# Reading a minibinder's interface with a DUF4154 protein

The surface this binder covers lies on a DUF4154 domain-containing protein from Cytophagales. It is built mainly from helices, with a strand and loops alongside, and it mixes aromatic and aliphatic side chains with polar and charged ones. The binder is a 72-residue miniprotein that meets it with two helices.

Target sequence: MRRRLIYISLFIFLVGSVNASGQTSSYGELQAAYIFNFAKYIKWPGTATTFVIGVAGETDILDALQNTLKGKKVGGREIEIRAMTTFEEAAVCRIVYLPASNSGAIADLKLAVAGKNVLIVSEDDLIKQGACISFIVEDDRLRFKLRKSVLEAAGLEASEGLLKLAILL

Starting binder: SAEEFLRALQELKDAMYDALDELEEEVEEEVEETDDPEEAKELKEALEEIRPIALPFLMGISQFMYAIKKAQ

Backbone model:
Amino acid sequence: MRRRLIYISLFIFLVGSVNASGQTSSYGELQAAYIFNFAKYIKWPGTATTFVIGVAGETDILDALQNTLKGKKVGGREIEIRAMTTFEEAAVCRIVYLPASNSGAIADLKLAVAGKNVLIVSEDDLIKQGACISFIVEDDRLRFKLRKSVLEAAGLEASEGLLKLAILL
Amino acid sequence: SAEEFLRALQELKDAMYDALDELEEEVEEEVEETDDPEEAKELKEALEEIRPIALPFLMGISQFMYAIKKAQ
């Protein structure tokens, strides 16, 4: 059995090396998995028929989100991943991901979603600038900051389990 | 192989998400059918006890898959 696994692993390695270019980053996939958990462990108001996740800038995570969330649902709703071309599109999203390449847009994004039920998730630590959730890396592990007051002002409620895993501000 | 192991971890994650979704639906149906506010509260509390246990495990699997991919 171990010999078969070794041969299979070597064969897959050779084939994988040929096809390695064009793959989504493993960090983007990890973030996408976390974003799916945010979607499932936050209570969303209203009766929207589709759960829209907007990506507000240039990033590799778009493909990672599409691949990771393919065929999944949130509260019985189909998930749509959308590359945003304007900040006004954020108003129809449930989650807006703000990549590090566009961190300078946080103030515009915050204004565009004011009074809406939108979760801003930022790749950079923008928790003090208006993000609901910001990713951080501690000791080579992905963690996240969560600002409960900002989330509640957006009309959203995080589960107790999500709050316990967060770095609360 | 690492890819077989990663696929098994992904299948485990998917199965756990599916099981949680089914449990949430059963609890919501039972809450809507009951006229007893205390029973509804107890069912919701039971679900909220399970979710915090599942979440760190699911996120941990994702972290572990990432570590395996980085090591390859």

Every structure and binding outcome here is predicted by computation, and none is measured. Each candidate is compared with the parent sequence, meaning the best design up to that point.

## Leu55Tyr

With Leu55Tyr, the binder is predicted to end up binding worse. Leu55, on the binder's second helix, nestles against the target's Asn37, Tyr41, Leu162 and Leu165. The tyrosine candidate has no reliable pose, so its contacts are unknown, but a rigid ring with a hydroxyl may fit this largely nonpolar patch poorly.

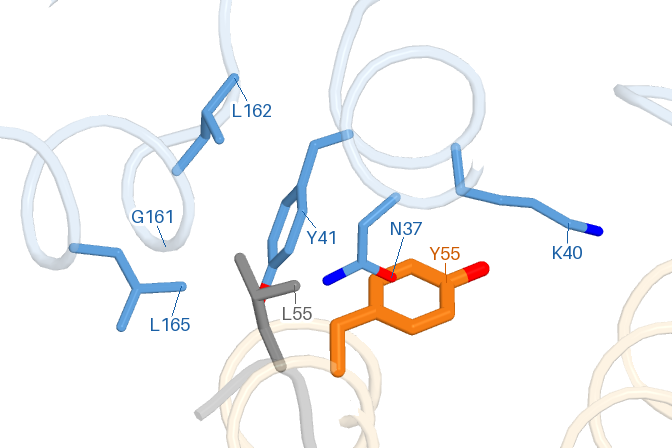
Leu55Tyr near Asn37, Tyr41, Leu162 and Leu165, with the old side chain gray, the new one orange and target residues blue. Each close-up shows one of several predicted models, with close polar atoms joined by dashes; some don't hold up in repeat predictions, and the text doesn't count them.

## Lys69Ile

Given Lys69Ile, the model expects diminished binding. Near the end of the second helix, Lys69 touches the target's Ser26 and forms a salt bridge with its Glu29. Isoleucine cannot make that bridge, which may be part of the cost, and the candidate cannot be placed with confidence.

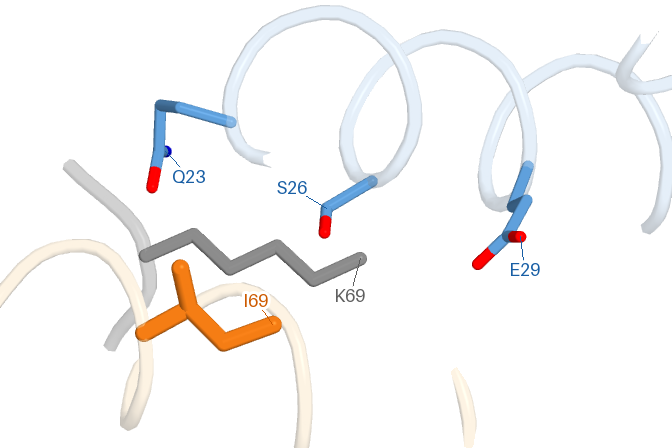
Lys69Ile beside the target's Gln23, Ser26 and Glu29.

## Glu4Thr

For this binder, Glu4Thr is predicted to be roughly binding-neutral. At the start of the first helix, neither side chain makes lasting contact with the target. The parent sequence stays.

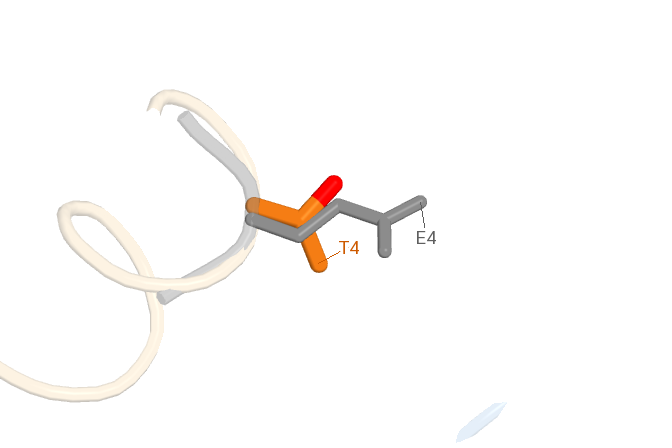
Glu4Thr, with no target residue close enough to draw.

## Gln63Asn

When Gln63Asn is introduced, predicted binding improves. Gln63, on the second helix, hydrogen-bonds to the target's Tyr34 and the backbone of Leu142, and rests against Arg141 and Leu142. Asparagine keeps the hydrogen bonds and the Arg141 contact, gives up the packing against Leu142, and the pose shifts. The same amide on a shorter tether may let the helix seat more comfortably. This candidate becomes the parent sequence.

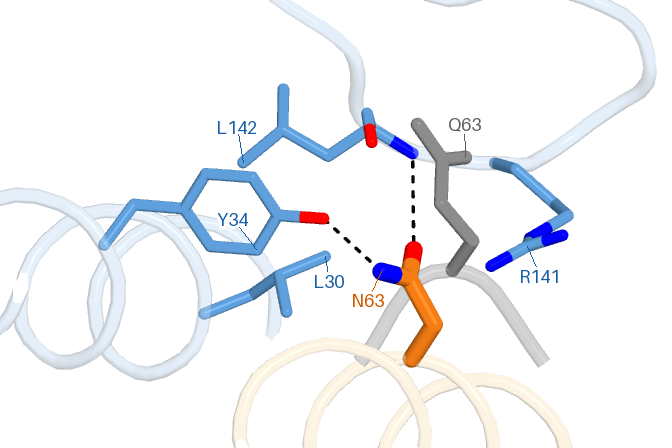
Gln63Asn among the target's Leu30, Tyr34, Arg141 and Leu142.

## Glu24Val + Arg51Gln

As for Glu24Val + Arg51Gln, the binder ends up with far worse predicted binding. Glu24, on the first helix, has no regular target partner. Arg51, on the second, hydrogen-bonds to the backbone of the target's Lys40 and both packs against and hydrogen-bonds with Tyr41. No dependable pose emerges. Replacing the arginine is the more obvious suspect, but the two effects cannot be separated.

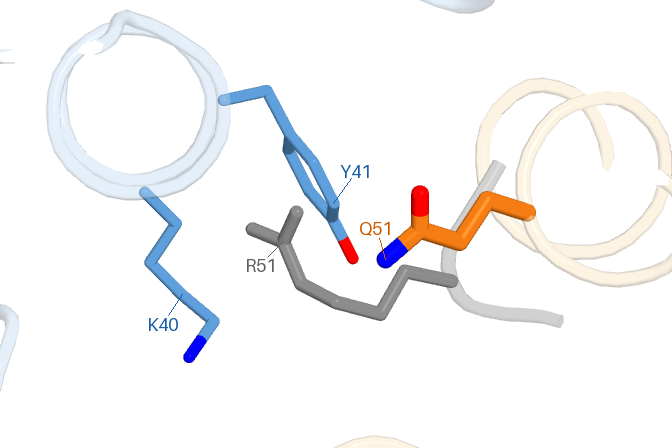
Arg51Gln next to the target's Lys40 and Tyr41.

## Tyr17Ser

Given Tyr17Ser, the model expects greatly diminished binding. Tyr17 reaches from the first helix to lie against the target's Phe36 and Lys40 and hydrogen-bond to Asn37. Serine keeps a hydroxyl but lacks the ring's reach and packing surface, which probably explains why no convincing pose remains.

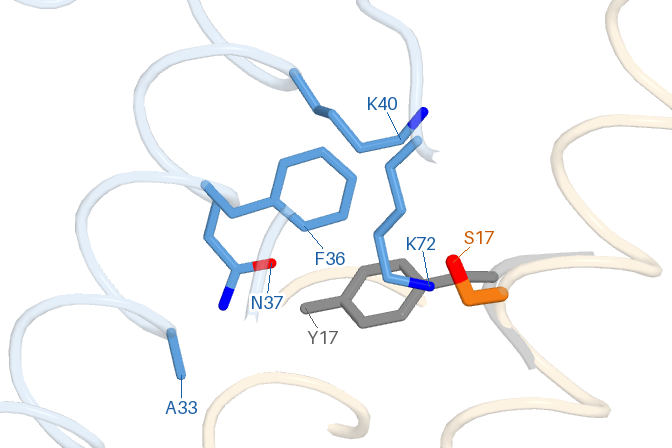
Tyr17Ser facing the target's Phe36, Asn37 and Lys40.

## Lys69Arg

Lys69Arg is predicted to hinder binding. Arginine keeps the lysine's salt bridge to the target's Glu29 and adds a contact with Ser26. The pose shifts, bringing the binder's Glu11 against the target's Val18 and its Ile50 against Tyr7. These contacts do not explain the decline, but evidently a positive charge alone is not enough here.

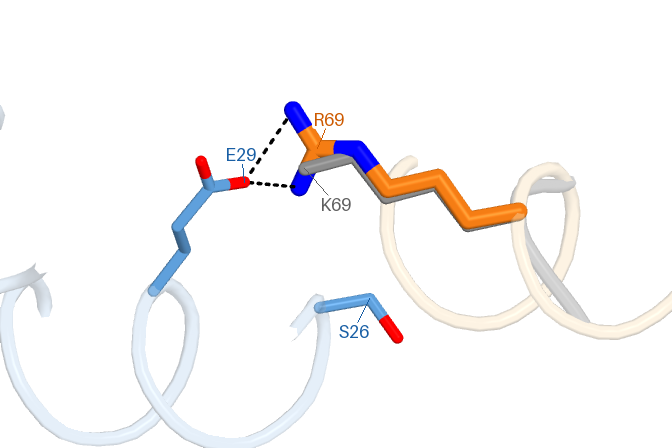
Lys69Arg with the target's Ser26 and Glu29.

## Leu55Gln

When Leu55Gln enters the parent sequence, predicted binding is severely weakened, and the pose becomes uncertain. Glutamine is close to leucine in size, but it would put a polar amide against the target's Tyr41, Leu162 and Leu165. Burying an amide without adequate hydrogen-bond partners is costly, a plausible cause here.

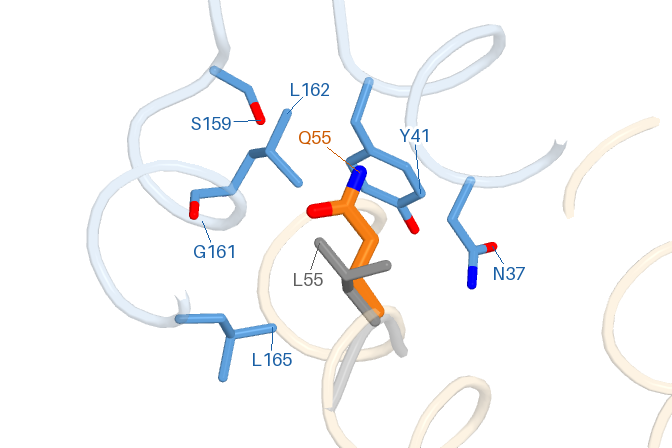
Leu55Gln near the target's Asn37, Tyr41, Leu162 and Leu165.

## Pro56Leu + Tyr66Phe

With Pro56Leu + Tyr66Phe, the binder is expected to end up binding worse. On the second helix, Pro56 touches the target's Leu165, while Tyr66 lies against Ser26, Tyr27 and Leu30. One substitution adds bulk and the other removes a hydroxyl. With no trustworthy pose and neither tested alone, the cause stays open.

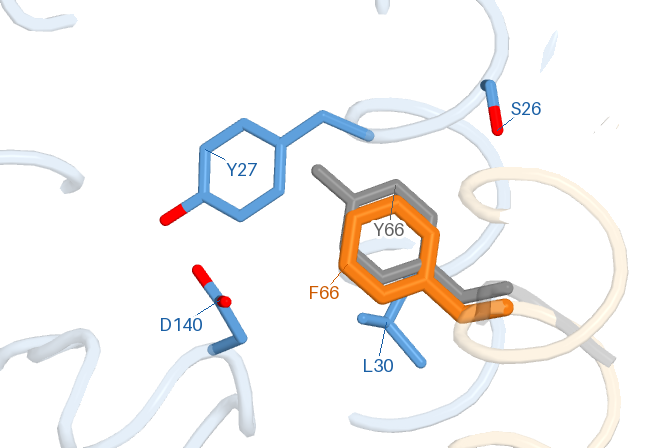
Tyr66Phe beside the target's Ser26, Tyr27, Leu30 and Asp140.

## Lys70Leu

Given Lys70Leu, the model expects much poorer binding and finds no reliable pose. In the parent sequence, Lys70, near the binder's C-terminus, forms a salt bridge with Asp140 in a target loop. Leucine offers that carboxylate no partner, so losing the charge pair is a likely contributor.

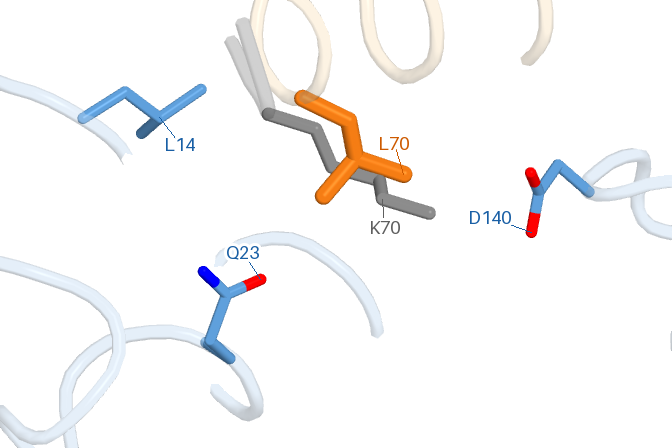
Lys70Leu near the target's Leu14, Gln23 and Asp140.

## Lys13Leu

For this binder, Lys13Leu hinders predicted binding. Lys13, on the first helix, only grazes the target's Ala33, and leucine finds no consistent partner. Elsewhere, the binder's Pro52 gains contact with the target's Gly161, and its Asn63 with Leu30. The contacts leave this loss unexplained.

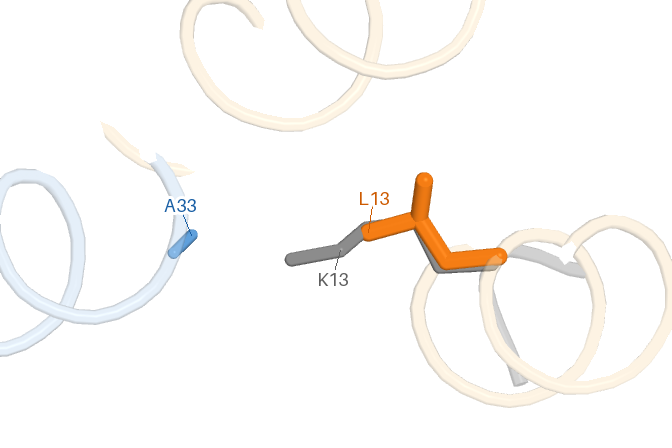
Lys13Leu near the target's Ala33.

## Leu55Lys + Lys69Arg

When Leu55Lys + Lys69Arg is introduced, predicted binding is sharply weakened, with no credible pose. Lys55 would bring a charge into the nonpolar patch around the target's Leu162 and Leu165, while Arg69 replaces the lysine paired with Glu29. Lys69Arg alone costs less, suggesting that Leu55Lys adds to the damage.

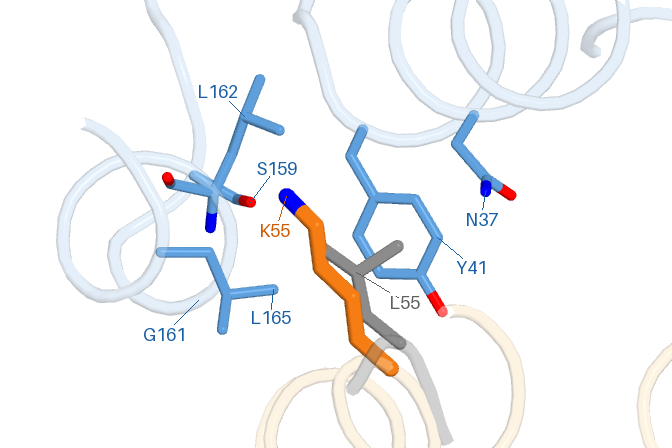
Leu55Lys among the target's Asn37, Tyr41, Leu162 and Leu165.

## Pro52His

As for Pro52His, the binder is predicted to bind far better. Pro52, on the second helix, just brushes the target's Tyr41 and Gly161. Histidine settles against Gly161, and the pose shifts. Glycine has no side chain, so a flat ring can approach its backbone closely. Removing proline also restores a backbone NH to the helix. Either may help, though the modest change in contacts hardly accounts for so large a gain. This candidate is the new parent sequence.

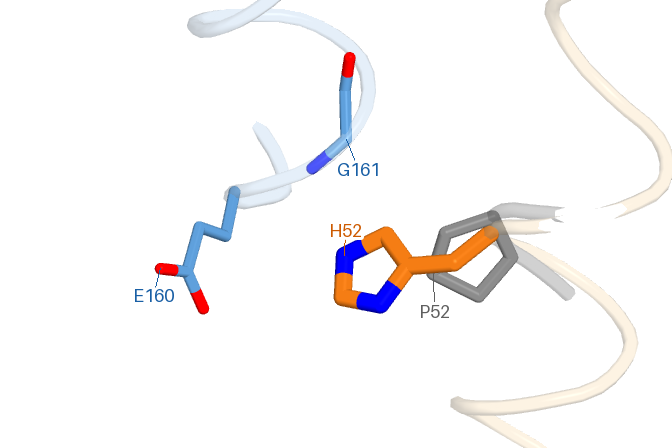
Pro52His beside the target's Glu160 and Gly161.

## Leu12Gly + Leu55Val

Given Leu12Gly + Leu55Val, the model expects greatly reduced binding, and the pose is unresolved. Leu12 has no persistent target contact, but glycine could destabilize the first helix. Valine at position 55 stays nonpolar, yet may be too short to reach the target's Asn37, Tyr41, Leu162 and Leu165 as leucine does. Either or both could be responsible.

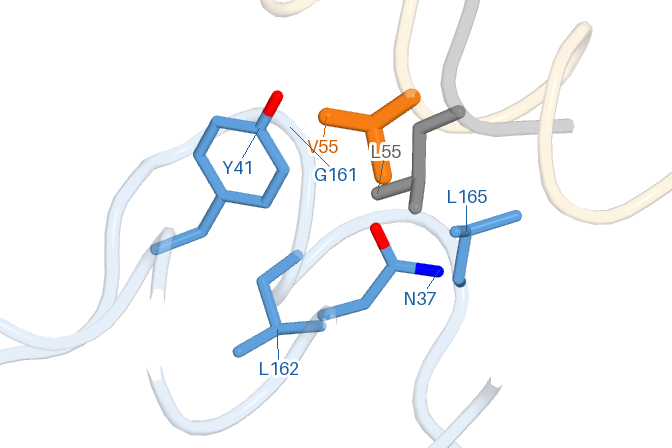
Leu55Val facing the target's Asn37, Tyr41, Leu162 and Leu165.

## Pro56Gly + Met59Phe

Pro56Gly + Met59Phe is predicted to help binding. Met59, on the second helix, sits against the target's Tyr34, Asn37 and Phe144. Phenylalanine keeps those neighbors and extends to Leu162 and Leu165, while Gly56 retains only a trace of proline's contact with Leu165. The ring may fill this hydrophobic hollow better, with glycine making room, but neither substitution can be credited alone.

Elsewhere, the binder's Tyr17 gains packing against the target's Asn37, and its Glu48 meets Glu160 and hydrogen-bonds to that residue's backbone. The binder's Arg51 loses its hydrogen bonds to Lys40 and Tyr41. Both substitutions pass into the parent sequence.

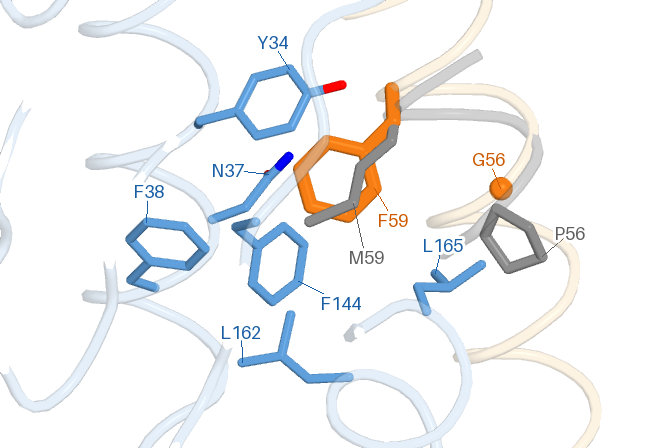
Pro56Gly + Met59Phe near the target's Tyr34, Asn37, Phe144, Leu162 and Leu165.

## Glu3Ser

When Glu3Ser is introduced, predicted binding is essentially unchanged. Neither residue engages the target from this spot near the binder's N-terminus, and the substitution is not kept.

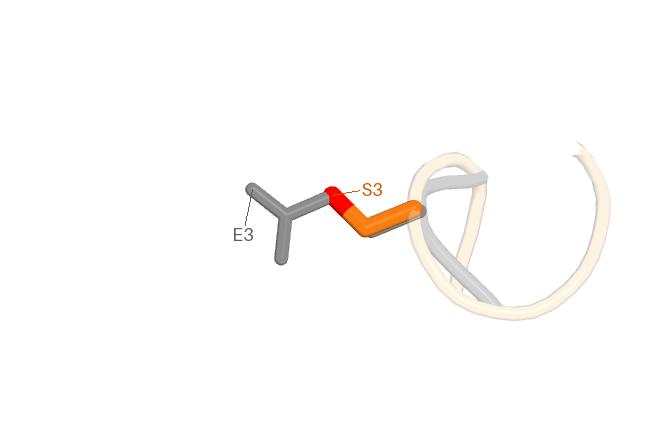
Glu3Ser, with no target residue near enough to show.

## Asn63Asp

With Asn63Asp, the binder ends up binding worse in the prediction. Asn63 contacts the target's Leu30 and Arg141 and hydrogen-bonds to Tyr34 and the Leu142 backbone. Aspartate keeps only the Tyr34 bond. The binder's Tyr17 also loses packing with the target's Asn37, and its Leu55 with Leu165. Glutamine and asparagine can both donate a hydrogen bond, whereas a carboxylate cannot, so the Leu142 backbone probably needs a donor.

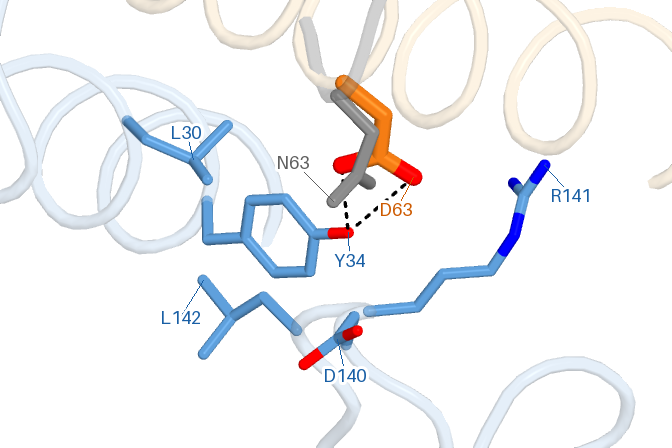
Asn63Asp among the target's Leu30, Tyr34, Arg141 and Leu142.

## Asp21Ala

Given Asp21Ala, the model expects markedly diminished binding. Asp21, on the first helix, forms a salt bridge with the target's Lys40. Alanine holds no contact, and the pose shifts, suggesting that this charge pair helps position the helix.

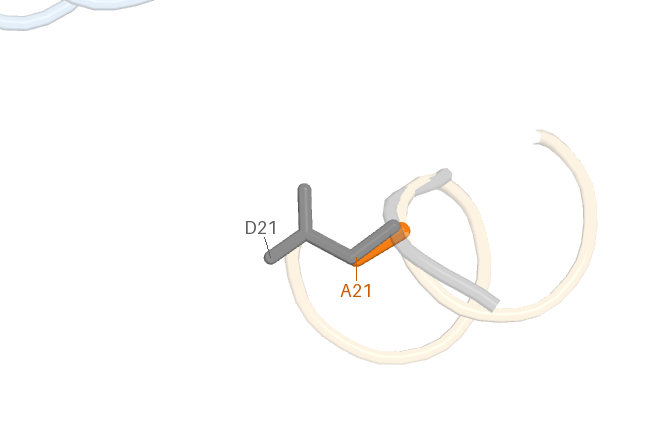
Asp21Ala, with no target residue within drawing range.

## What this target wants from a binder

The best design carries Pro52His, Pro56Gly, Met59Phe and Gln63Asn. It has a confidently modelled interface and is predicted to bind far better than the starting binder.

Final binder: SAEEFLRALQELKDAMYDALDELEEEVEEEVEETDDPEEAKELKEALEEIRHIALGFLFGISNFMYAIKKAQ

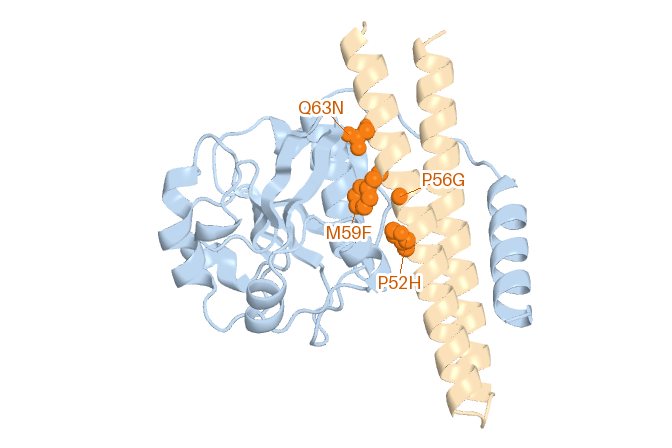
The final complex, with the target pale blue, the binder pale orange and side chains that differ from the start as orange spheres.

The predictions favor a hydrophobic center on the second helix: Leu55 against the target's Tyr41, Leu162 and Leu165, and Phe59, introduced together with Gly56, spanning Tyr34, Phe144 and those same leucines. To one side they favor His52, which finally lies against the target's Gly161, Lys164 and Leu165. To the other they favor a short, neutral amide at position 63 for the target's Tyr34 and Leu142 backbone. The binder's Tyr66 covers Tyr27 and Leu30, though it is never varied alone.

On the first helix, the predictions favor Tyr17's ring against the target's Phe36 and Lys40, and an acid at position 21 to pair with Lys40. The binder's Asp14 pairs with Lys72 but is untested. Lysine is preferred at position 69, opposite the target's Glu29, and over leucine at 13 and 70, although Lys70's bridge to Asp140 is not among the final contacts.

The predictions argue against bulky or polar replacements for Leu55, an acid at position 63, and trimming Tyr17 or Asp21. The substitutions tried at positions 3 and 4, away from the target, make little predicted difference.